# Reading a minibinder interface on glycerate kinase I

The starting design is a 65-residue minibinder that lays its strands and loops against glycerate kinase I.

Target sequence: MKIVIAPDSYKESLSAQEVATQIEAGFREVFPDASYVKLPVADGGEGTVEAMVAATRGKIVKVNVTGPLGDDTEAFFGLSGDEKTAFIEMAAASGLERVPPHLRNPLLTTSYGTGELIRSALDHGVRHCIIGIGGSATNDGGAGMVQALGAQLLDDAQQPIGFGGAELARLAHIDTCSLDPRIRQCRFEVACDVTNPLTGKQGASAVFGPQKGASEAMVEQLDQALRHYAEVIRHDLDIDVEPVPGAGAAGGMGAALLAFCGAELRRGIEIVTEALGLDELVRDASLVITGEGRIDSQTIHGKVPIGVASVAKRYHKPVIGIAGSLTADVGVVHDHGLDAVFSVLYNICSLEEALDNAADNVRMTARNIAATIKLAQAIS

Starting design: SRRVERLAREYPDLEYREREGNWRVYRVRVSDDAYLYRYETRRGIVYYVYKREGYDDHEIWRARR

Modelled complex:
């Protein structure tokens, strides 16, 4: 009997590794001779690089890069243990939190440092880049990134445009002759959980610009600059990224990764489960256990439990979810591959008490689930 | 912004306040309700910010060198 344990963290309480350990401990009280495979999972957002490095026995690579305002700063990416895959979060180089609040201005901020992370990953010989684009400081359409990768973004005088989203208005020509040739030999996947197009009322500038420091006037300026950028991409690269769902993610990073790197925009959890080889682990499993701090009707929208269940159901494997809490509307998850779900709350208690008792409650719940499975074997 | 550039020349002596990540932060009061900030890195990247108290908007100028 093989049991695959692939949970998310219980945020503010237990890491995904701690959750998996407690689930195993509970099950081992009933099935001591079973084979257990623990695979902590993340959803492609914050913490994914660290999780993937841990799961692949890789390392963090530190890189000096150009920060969002041209400042020299230290960033990082994750390198898989086999050194074939890089796990990159653009926020490590080009993130909003790297910019002092008073300096936040998407007319000025550049994605150049993210391109430097990608180039460093290519220098390490990777053939696969998984890129998270959450938490960006930029609205430059990924222009800085592709400049760092060797693309020439030229004005009317054949001079490189400067950094920042405002500079896109001056763009006249794109020349990719000096784009790093290793890009064509590397698979690019983008963890993209939004569908915003590049421009318009639902585009990068209008939807995400204000949180990056854009005034109302700046939003209009940046949207026009991105529209012009898309026009030049159409003319010089023969690619129409402007309406593509997700092209507007991270201030237009989606558009640049599509147009210059041939990237695939995918749900973060899909990328993560594939990169961890979850398919191979569940193919011969008897049972798959997943979970997170809360399972509700929103869990169907790309959360870890649904992503794990999707993989397991490809091989017709039973899936149990263990959550910190459940809501009354949780029943929709049964239609999406979670065969049974359990709460770990044993008493009416405060949130603080639930967080403090989580490890014991997870173990106790897992033990009782295992006992129920053993009883079912005796009944039939 | 021309205002921020003008203020930076008019107020050359700013008081050190704190370090914010890689940025040293300086400021001076330029009116009853406004400050001029200077943000600089060890390697000489310099930004000036004009900020009024109680308002979210601000004006930025990057100094050369």
């Amino acid at each position: 009997m093989k049991i695959v344990i692939a949970p998310d963290s219980y945020k503010e309480s237990l890491s995904a590794q701690e959750v998996a350990t407690q689930i195993e401990a509970g099950f081992r009280e009933v099935f001591p001779d079973a084979s257990y495979v623990k695979l902590p999972v993340a959803d492609g957002g914050e913490g994914t690089v660290e999780a993937m490095v841990a799961a692949t026995r890789g390392k963090i690579v530190k890189v000096n890069v150009t920060g969002p305002l041209g400042d020299d700063t230290e960033a990082f990416f994750g390198l898989s243990g086999d050194e074939k895959t890089a796990f990159i979060e653009m926020a490590a180089a080009s993130g909003l939190e790297r910019v002092p609040p008073h300096l936040r201005n998407p007319l000025l901020t550049t994605s150049y440092g993210t391109g430097e992370l990608i180039r460093s990953a290519l220098d390490h010989g990777v053939r696969h880049c998984i890129i998270g684009i959450g938490g960006s400081a930029t609205n430059d359409g990924g222009a800085g990134m592709v400049q760092a990768l060797g693309a020439q973004l030229l004005d009317d005088a054949q001079q490189p445009i400067g950094f920042g989203g405002a500079e896109l208005a001056r763009l006249a020509h794109i020349d990719t002759c000096s784009l790093d040739p290793r890009i064509r030999q590397c698979r690019f996947e983008v963890a993209c959980d939004v569908t915003n197009p590049l421009t318009g009322k639902q585009g990068a500038s209008a939807v995400f610009g204000p949180q990056k420091g854009a005034s109302e006037a700046m939003v209009e300026q940046l949207d026009q600059a991105l529209r012009h950028y898309a026009e030049v991409i159409r003319h010089d690269l023969d690619i129409d990224v402007e309406p593509v769902p997700g092209a507007g993610a991270a201030g237009g990073m989606g558009a640049a990764l599509l147009a210059f790197c041939g990237a695939e925009l995918r749900r973060g959890i899909e990328i993560v489960t594939e990169a961890l080889g979850l398919d191979e682990l569940v193919r011969d499993a008897s049972l798959v256990i997943t979970g997170e701090g809360r399972i509700d009707s929103q869990t169907i929208h790309g959360k870890v439990p649904i992503g794990v269940a999707s993989v397991a159901k490809r091989y017709h494997k039973p899936v149990i979810g263990i959550a910190g809490s459940l809501t009354a509307d949780v029943g929709v998850v049964h239609d999406h591959g979670l065969d049974a779900v359990f709460s770990v709350l044993y008493n009416i208690c405060s949130l603080e008490e639930a967080l403090d008792n989580a490890a014991d409650n997870v173990r106790m719940t897992a033990r009782n689930i295992a006992a129920t499975i053993k009883l079912a074997q005796a009944i039939s | 912004s021309r205002r921020v550039e003008r203020l930076a020349r008019e107020y050359p002596d700013l008081e050190y306040r704190e370090r914010e990540g890689n940025w040293r932060v300086y400021r001076v009061r330029v009116s009853d309700d406004a400050y001029l900030y200077r943000y600089e890195t060890r390697r000489g990247i310099v930004y000036y910010v004009y900020k009024r108290e109680g308002y979210d908007d601000h004006e930025i100028w990057r100094a050369r060198r």

Binder W23, Y39 and Y47 cover a nonpolar patch formed by target L69, P100 and L103. Several binder side chains surround target H102, and binder R43 pairs with target D72. All structures here are modeled, so every effect on binding is a prediction, not a measurement. Each mutant is compared with the working design, the best so far.

## Mutant 1

Do E20A, Y39D and K51Q leave predicted binding better or worse?

Worse, with no reliable pose. In the starting design, Y39 on strand 3 packs against target P100, H102 and L103 and hydrogen-bonds to H102. A short, charged aspartate probably suits that patch poorly. However, E20 grazes the target's prolines and K51 touches its H102, so the cause cannot be isolated.

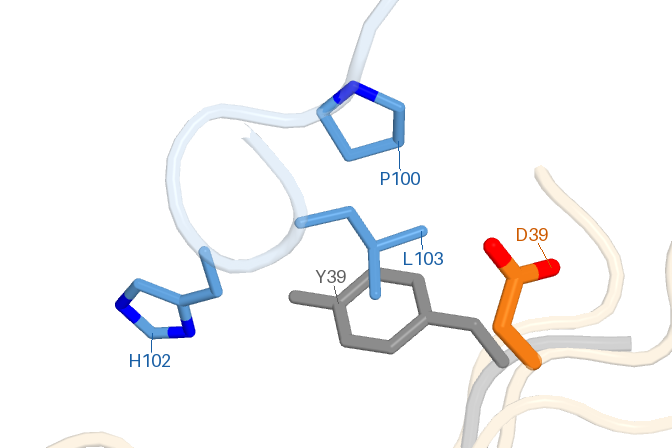
Y39D overlaid on the earlier pose near target P100, H102 and L103, with the old side chain gray, the new one orange and target residues blue. Dashes in these pictures mark polar contacts in a single prediction; some don't hold up in repeat predictions, and the text doesn't count them.

## Mutant 2

How does the mutant with E20D, R43K and Y47L bind in the model?

Far more weakly, without a dependable pose. Y47 on strand 4 packs against target L69 and L103 and hydrogen-bonds to the L69 backbone, a bond leucine's side chain cannot make. Lysine keeps the charge of loop residue R43 but may pair differently with target D72.

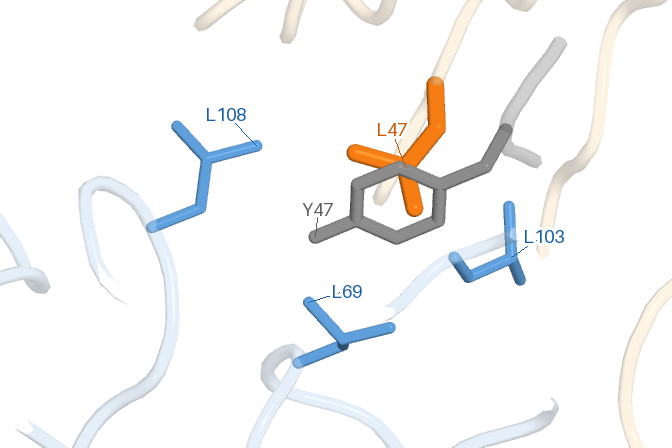
Y47L beside target L69, L103 and L108.

## Mutant 3

How would Y39K, I45V and V49T change the interaction?

They are predicted to weaken it greatly, leaving the pose uncertain. Lysine puts charge where Y39 meets nonpolar surface. On strand 4, valine shortens a side chain that only brushes target L69 to D71, and threonine adds polarity beside target H102. Any could contribute.

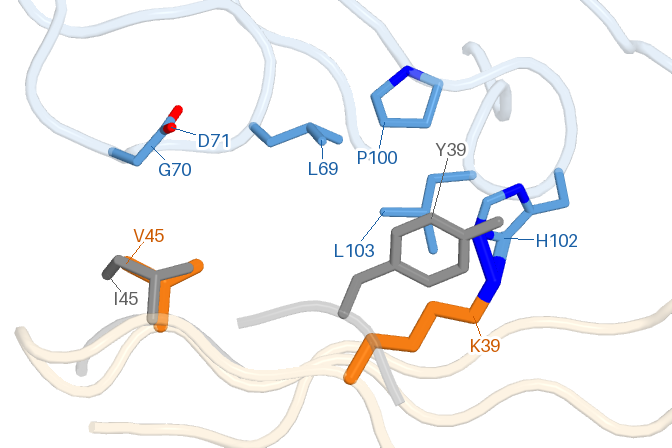
Y39K and I45V with target L69 to D71, P100, H102 and L103.

## Mutant 4

How do Y39M and Y47R alter the computed interaction?

It is greatly diminished, and no trustworthy pose emerges. Both tyrosines touching target L103 are gone. Flexible methionine lacks a flat ring, and arginine brings charge toward the target's leucines, so poorer packing is plausible.

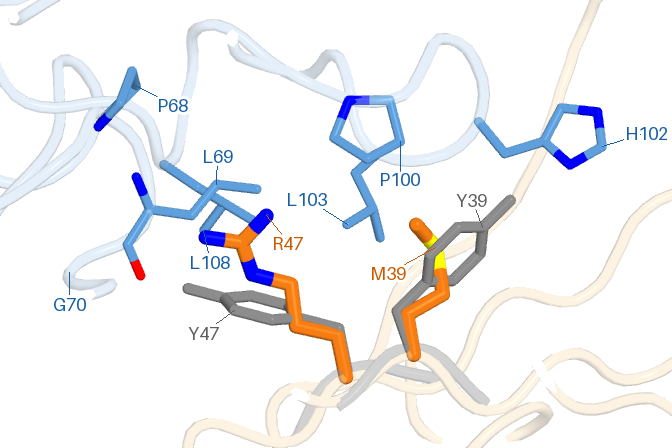
Y47R and Y39M overlaid on the earlier pose near target L69, P100, H102 and L103.

## Mutant 5

Is binding expected to be better or worse with R43F, Y47H and R62K?

Far worse, with no settled placement. Phenylalanine cannot form the salt bridge to target D72, and histidine is shorter than the tyrosine reaching the backbone of target L69. Loop residue R62 hardly touches the target, making it a less likely cause.

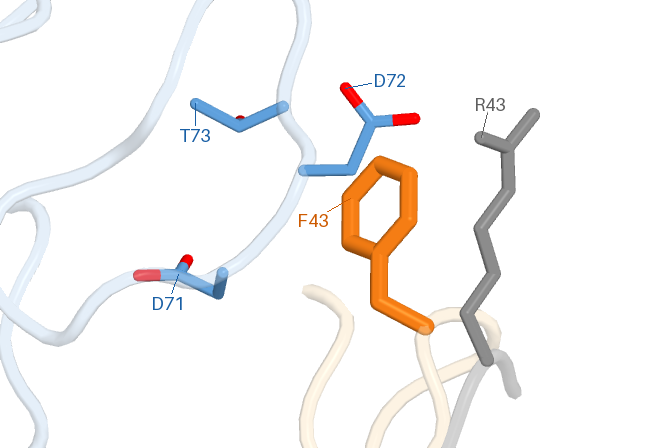
R43F overlaid on the earlier pose near target D71, D72 and T73.

## Mutant 6

How does the mutant with Y39F, Y47I and I60K bind?

Far more weakly, the model predicts, and its pose is unreliable. Both tyrosine hydroxyls disappear, while lysine replaces a loop isoleucine resting on target L103 and N105. Lost hydrogen bonds or misplaced charge could be responsible.

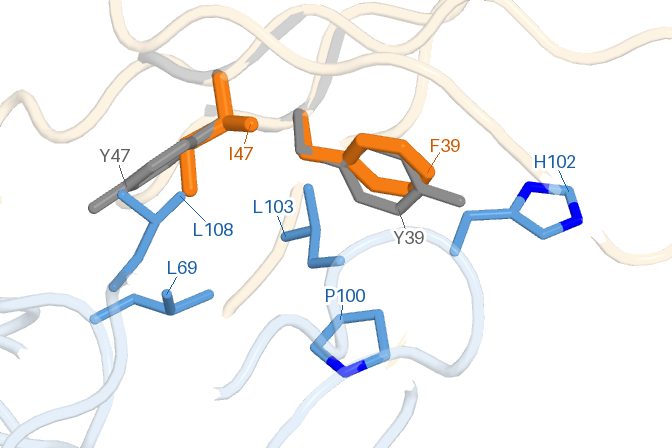
Y39F and Y47I overlaid on the earlier pose near target L69, P100, H102 and L103.

## Mutant 7

What would W23L and Y39I do to the interaction?

They would weaken it sharply in the model, which finds no convincing pose. W23 on strand 2 spans target L69, D71, P100 and L103. Both replacements are hydrophobic but smaller, suggesting that this surface needs the breadth of aromatic rings.

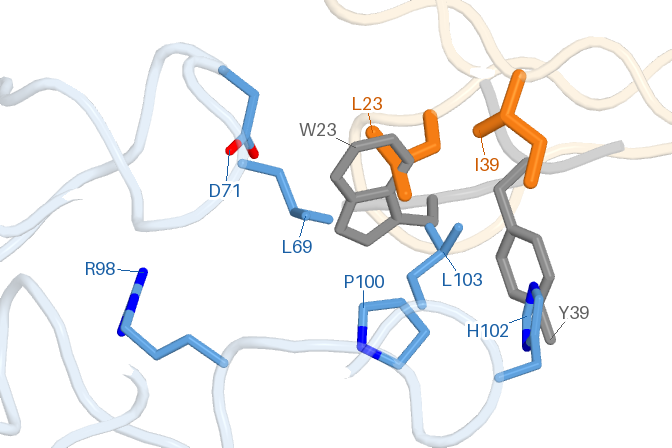
W23L and Y39I with target L69, D71, P100, H102 and L103.

## Mutant 8

How do I45D and Y47H alter predicted binding?

It is much diminished, with the placement unresolved. Aspartate may repel nearby target D71, and histidine may fall short of the contacts Y47 makes with target L69.

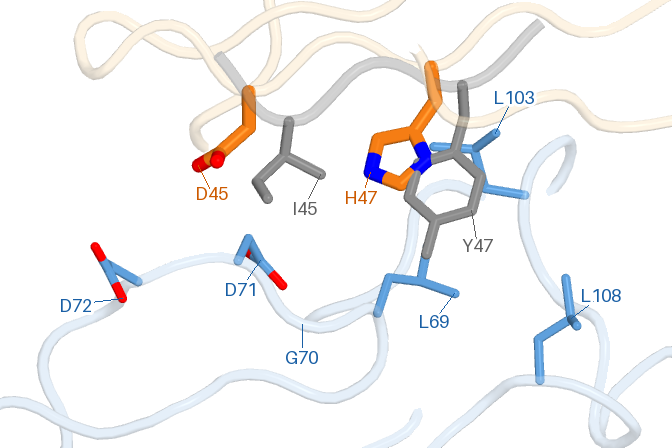
Y47H and I45D with target L69 to D72 and L103.

## Mutant 9

Do N22E, H58F and I60A leave modeled binding better or worse?

Far worse, without a credible pose. All are loop positions. N22 hydrogen-bonds to target T73, and glutamate would add negative charge near the target's aspartates. Phenylalanine cannot reproduce the hydrogen bond from H58 to the backbone of target H102, and alanine removes most of the bulk resting on target L103.

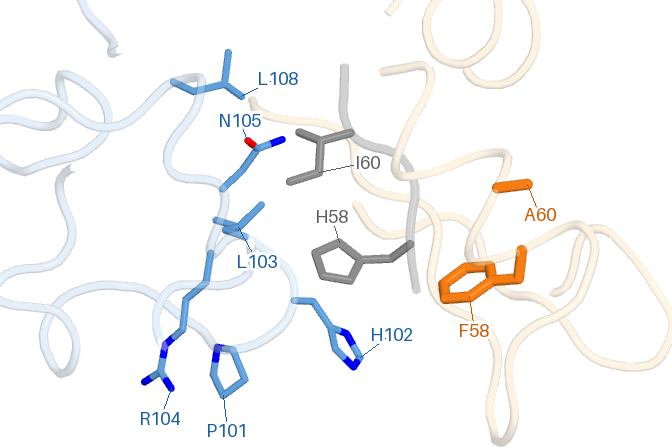
H58F and I60A overlaid on the earlier pose near target H102, L103 and N105.

## Mutant 10

How does the mutant with E20F and I45L bind?

Far more tightly, by prediction. On strand 1, E20 only skims target P100 and P101, whereas F20 packs against both and V99. Aromatic faces suit proline rings, a likely source of the gain. L45 also settles against target D71, and binder V49 gains contact with target L103, so credit cannot be assigned. Both substitutions enter the working design.

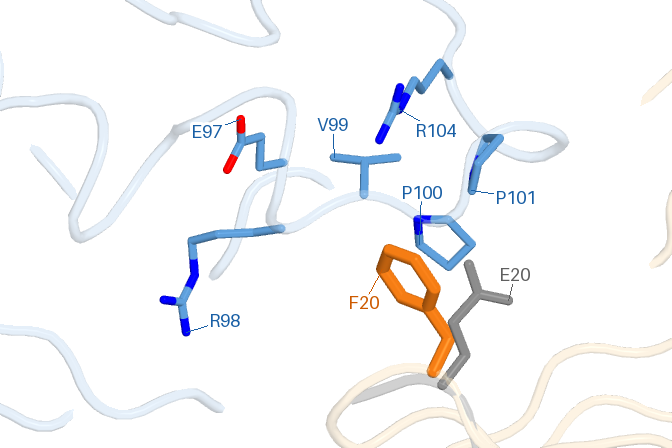
E20F beside target V99, P100 and P101.

## Mutant 11

How would E40R and K51V change the interaction?

They are expected to strengthen it. On strand 4, K51 now only grazes target H102, while V51 packs against it, perhaps because compact valine offers a firmer surface. Position 40 on strand 3 has no lasting target contact either way. Binder W23 loses contact with target L103, and binder H58 loses its hydrogen bond. Both substitutions carry forward.

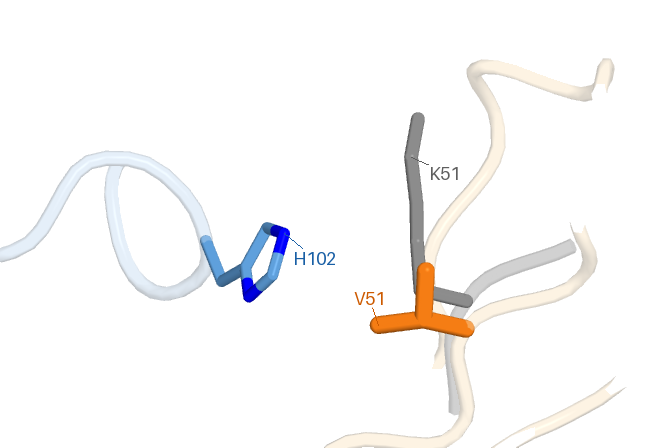
K51V beside target H102.

## Mutant 12

How do F20L, L45V and Y47V alter the modeled interaction?

It is severely diminished, and the pose becomes doubtful. Every side chain shrinks, probably weakening the packing of position 20 on the target's prolines, 45 on target G70 and D71, and 47 on the target's leucines.

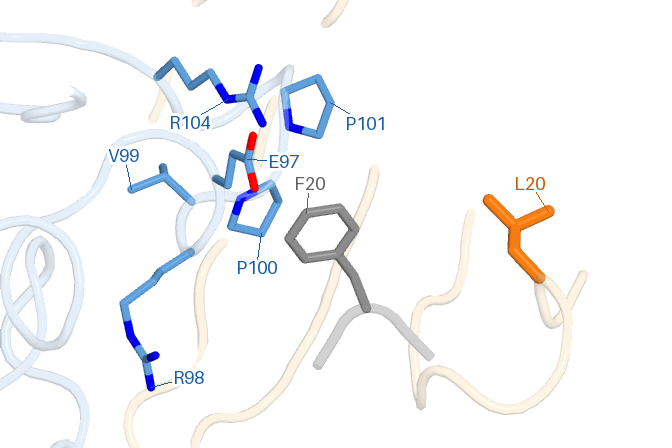
F20L overlaid on the earlier pose near target V99, P100 and P101.

## Mutant 13

Is predicted binding better or worse with Y47H and R62W?

Far worse. H47 keeps contact with target L103 but loses both the packing and the hydrogen bond with target L69, while W62 finds no stable partner. Binder W23 regains target L103, but binder V49 and I60 lose contacts. The result suggests that tyrosine's reach matters, though R62W may contribute.

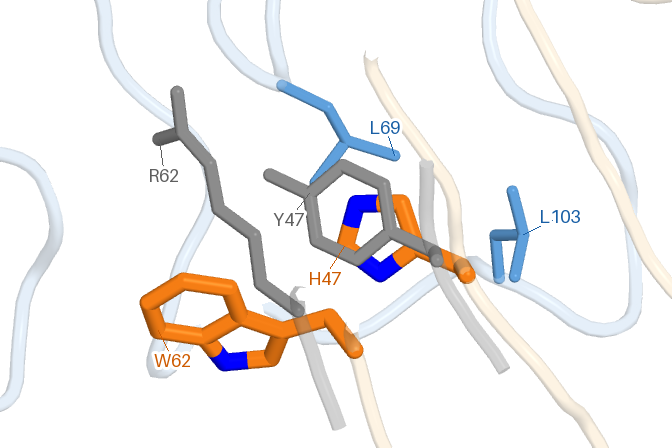
Y47H and R62W with target L69 and L103.

## Mutant 14

How does the mutant with R6D, A8L and R38F bind?

More tightly in the prediction. Positions 6 and 8 in the helix and 38 on strand 3 make no persistent target contact before or after. Binder Y39 and H58 even lose packing on target H102, as does V49 on target L103. The contacts do not explain the gain, which might arise within the binder's fold. All three substitutions are kept.

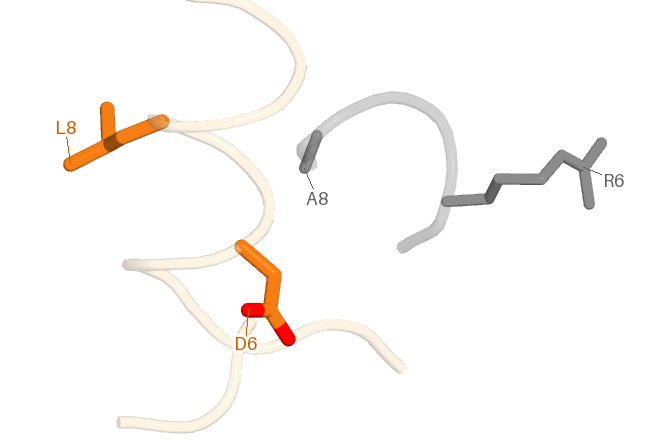
R6D and A8L, with the old binder overlaid on the new pose and no target residue close enough to draw.

## Mutant 15

How would Y37F, Y39D and L45V change the interaction?

They would greatly weaken predicted binding, leaving no secure pose. Y37 on strand 3 keeps a ring for target H102, but aspartate replaces the ring covering target P100 and L103, and valine may not reach target D71.

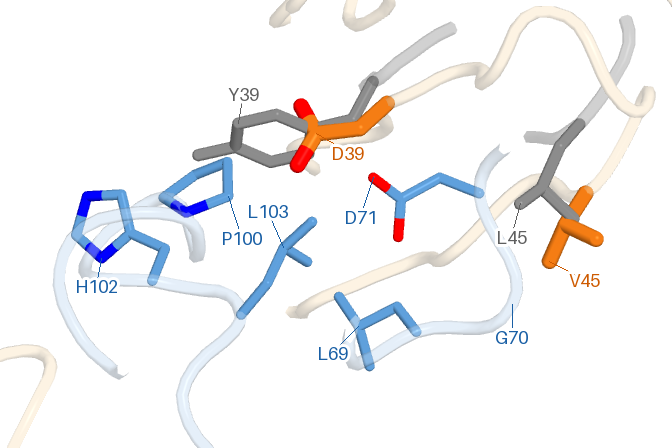
Y39D and L45V overlaid on the earlier pose near target D71, P100, H102 and L103.

## The final design

Mutant 14 is the best overall, carrying R6D, A8L, E20F, R38F, E40R, I45L and K51V. Its modeled interface is confident, and its predicted binding is far better than that of the starting design.

Final sequence: SRRVEDLLREYPDLEYRERFGNWRVYRVRVSDDAYLYFYRTRRGLVYYVYVREGYDDHEIWRARR

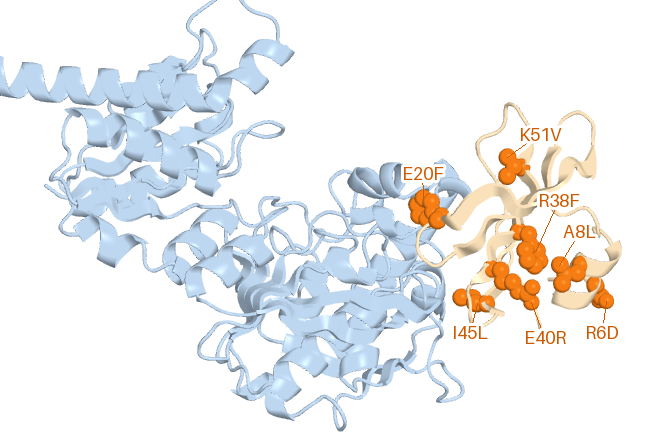
The final complex, with the target pale blue, the binder pale orange and side chains that differ from the start as orange spheres.

## What this target wants

The predictions favor broad aromatic coverage: binder F20 on target V99 to P101, W23 on target L69, D71 and P100, and Y39 on target P100 and L103. Binder Y47 adds packing on the target's leucines and a hydrogen bond to the L69 backbone.

Around this core, the models favor binder Y37 and V51 against target H102, L45 against target D71, and I60 against target L103, N105 and L108. At the acidic edge, binder R43 supplies a positive partner for target D72, while N22 hydrogen-bonds to target D71 and the D72 backbone.

The predictions argue against shrinking the aromatics, putting charge on the nonpolar patch or adding acids near the target's aspartates. Every mutant replacing Y39 or Y47 fares worse, although substitutions always come in groups, so each individual preference remains an inference.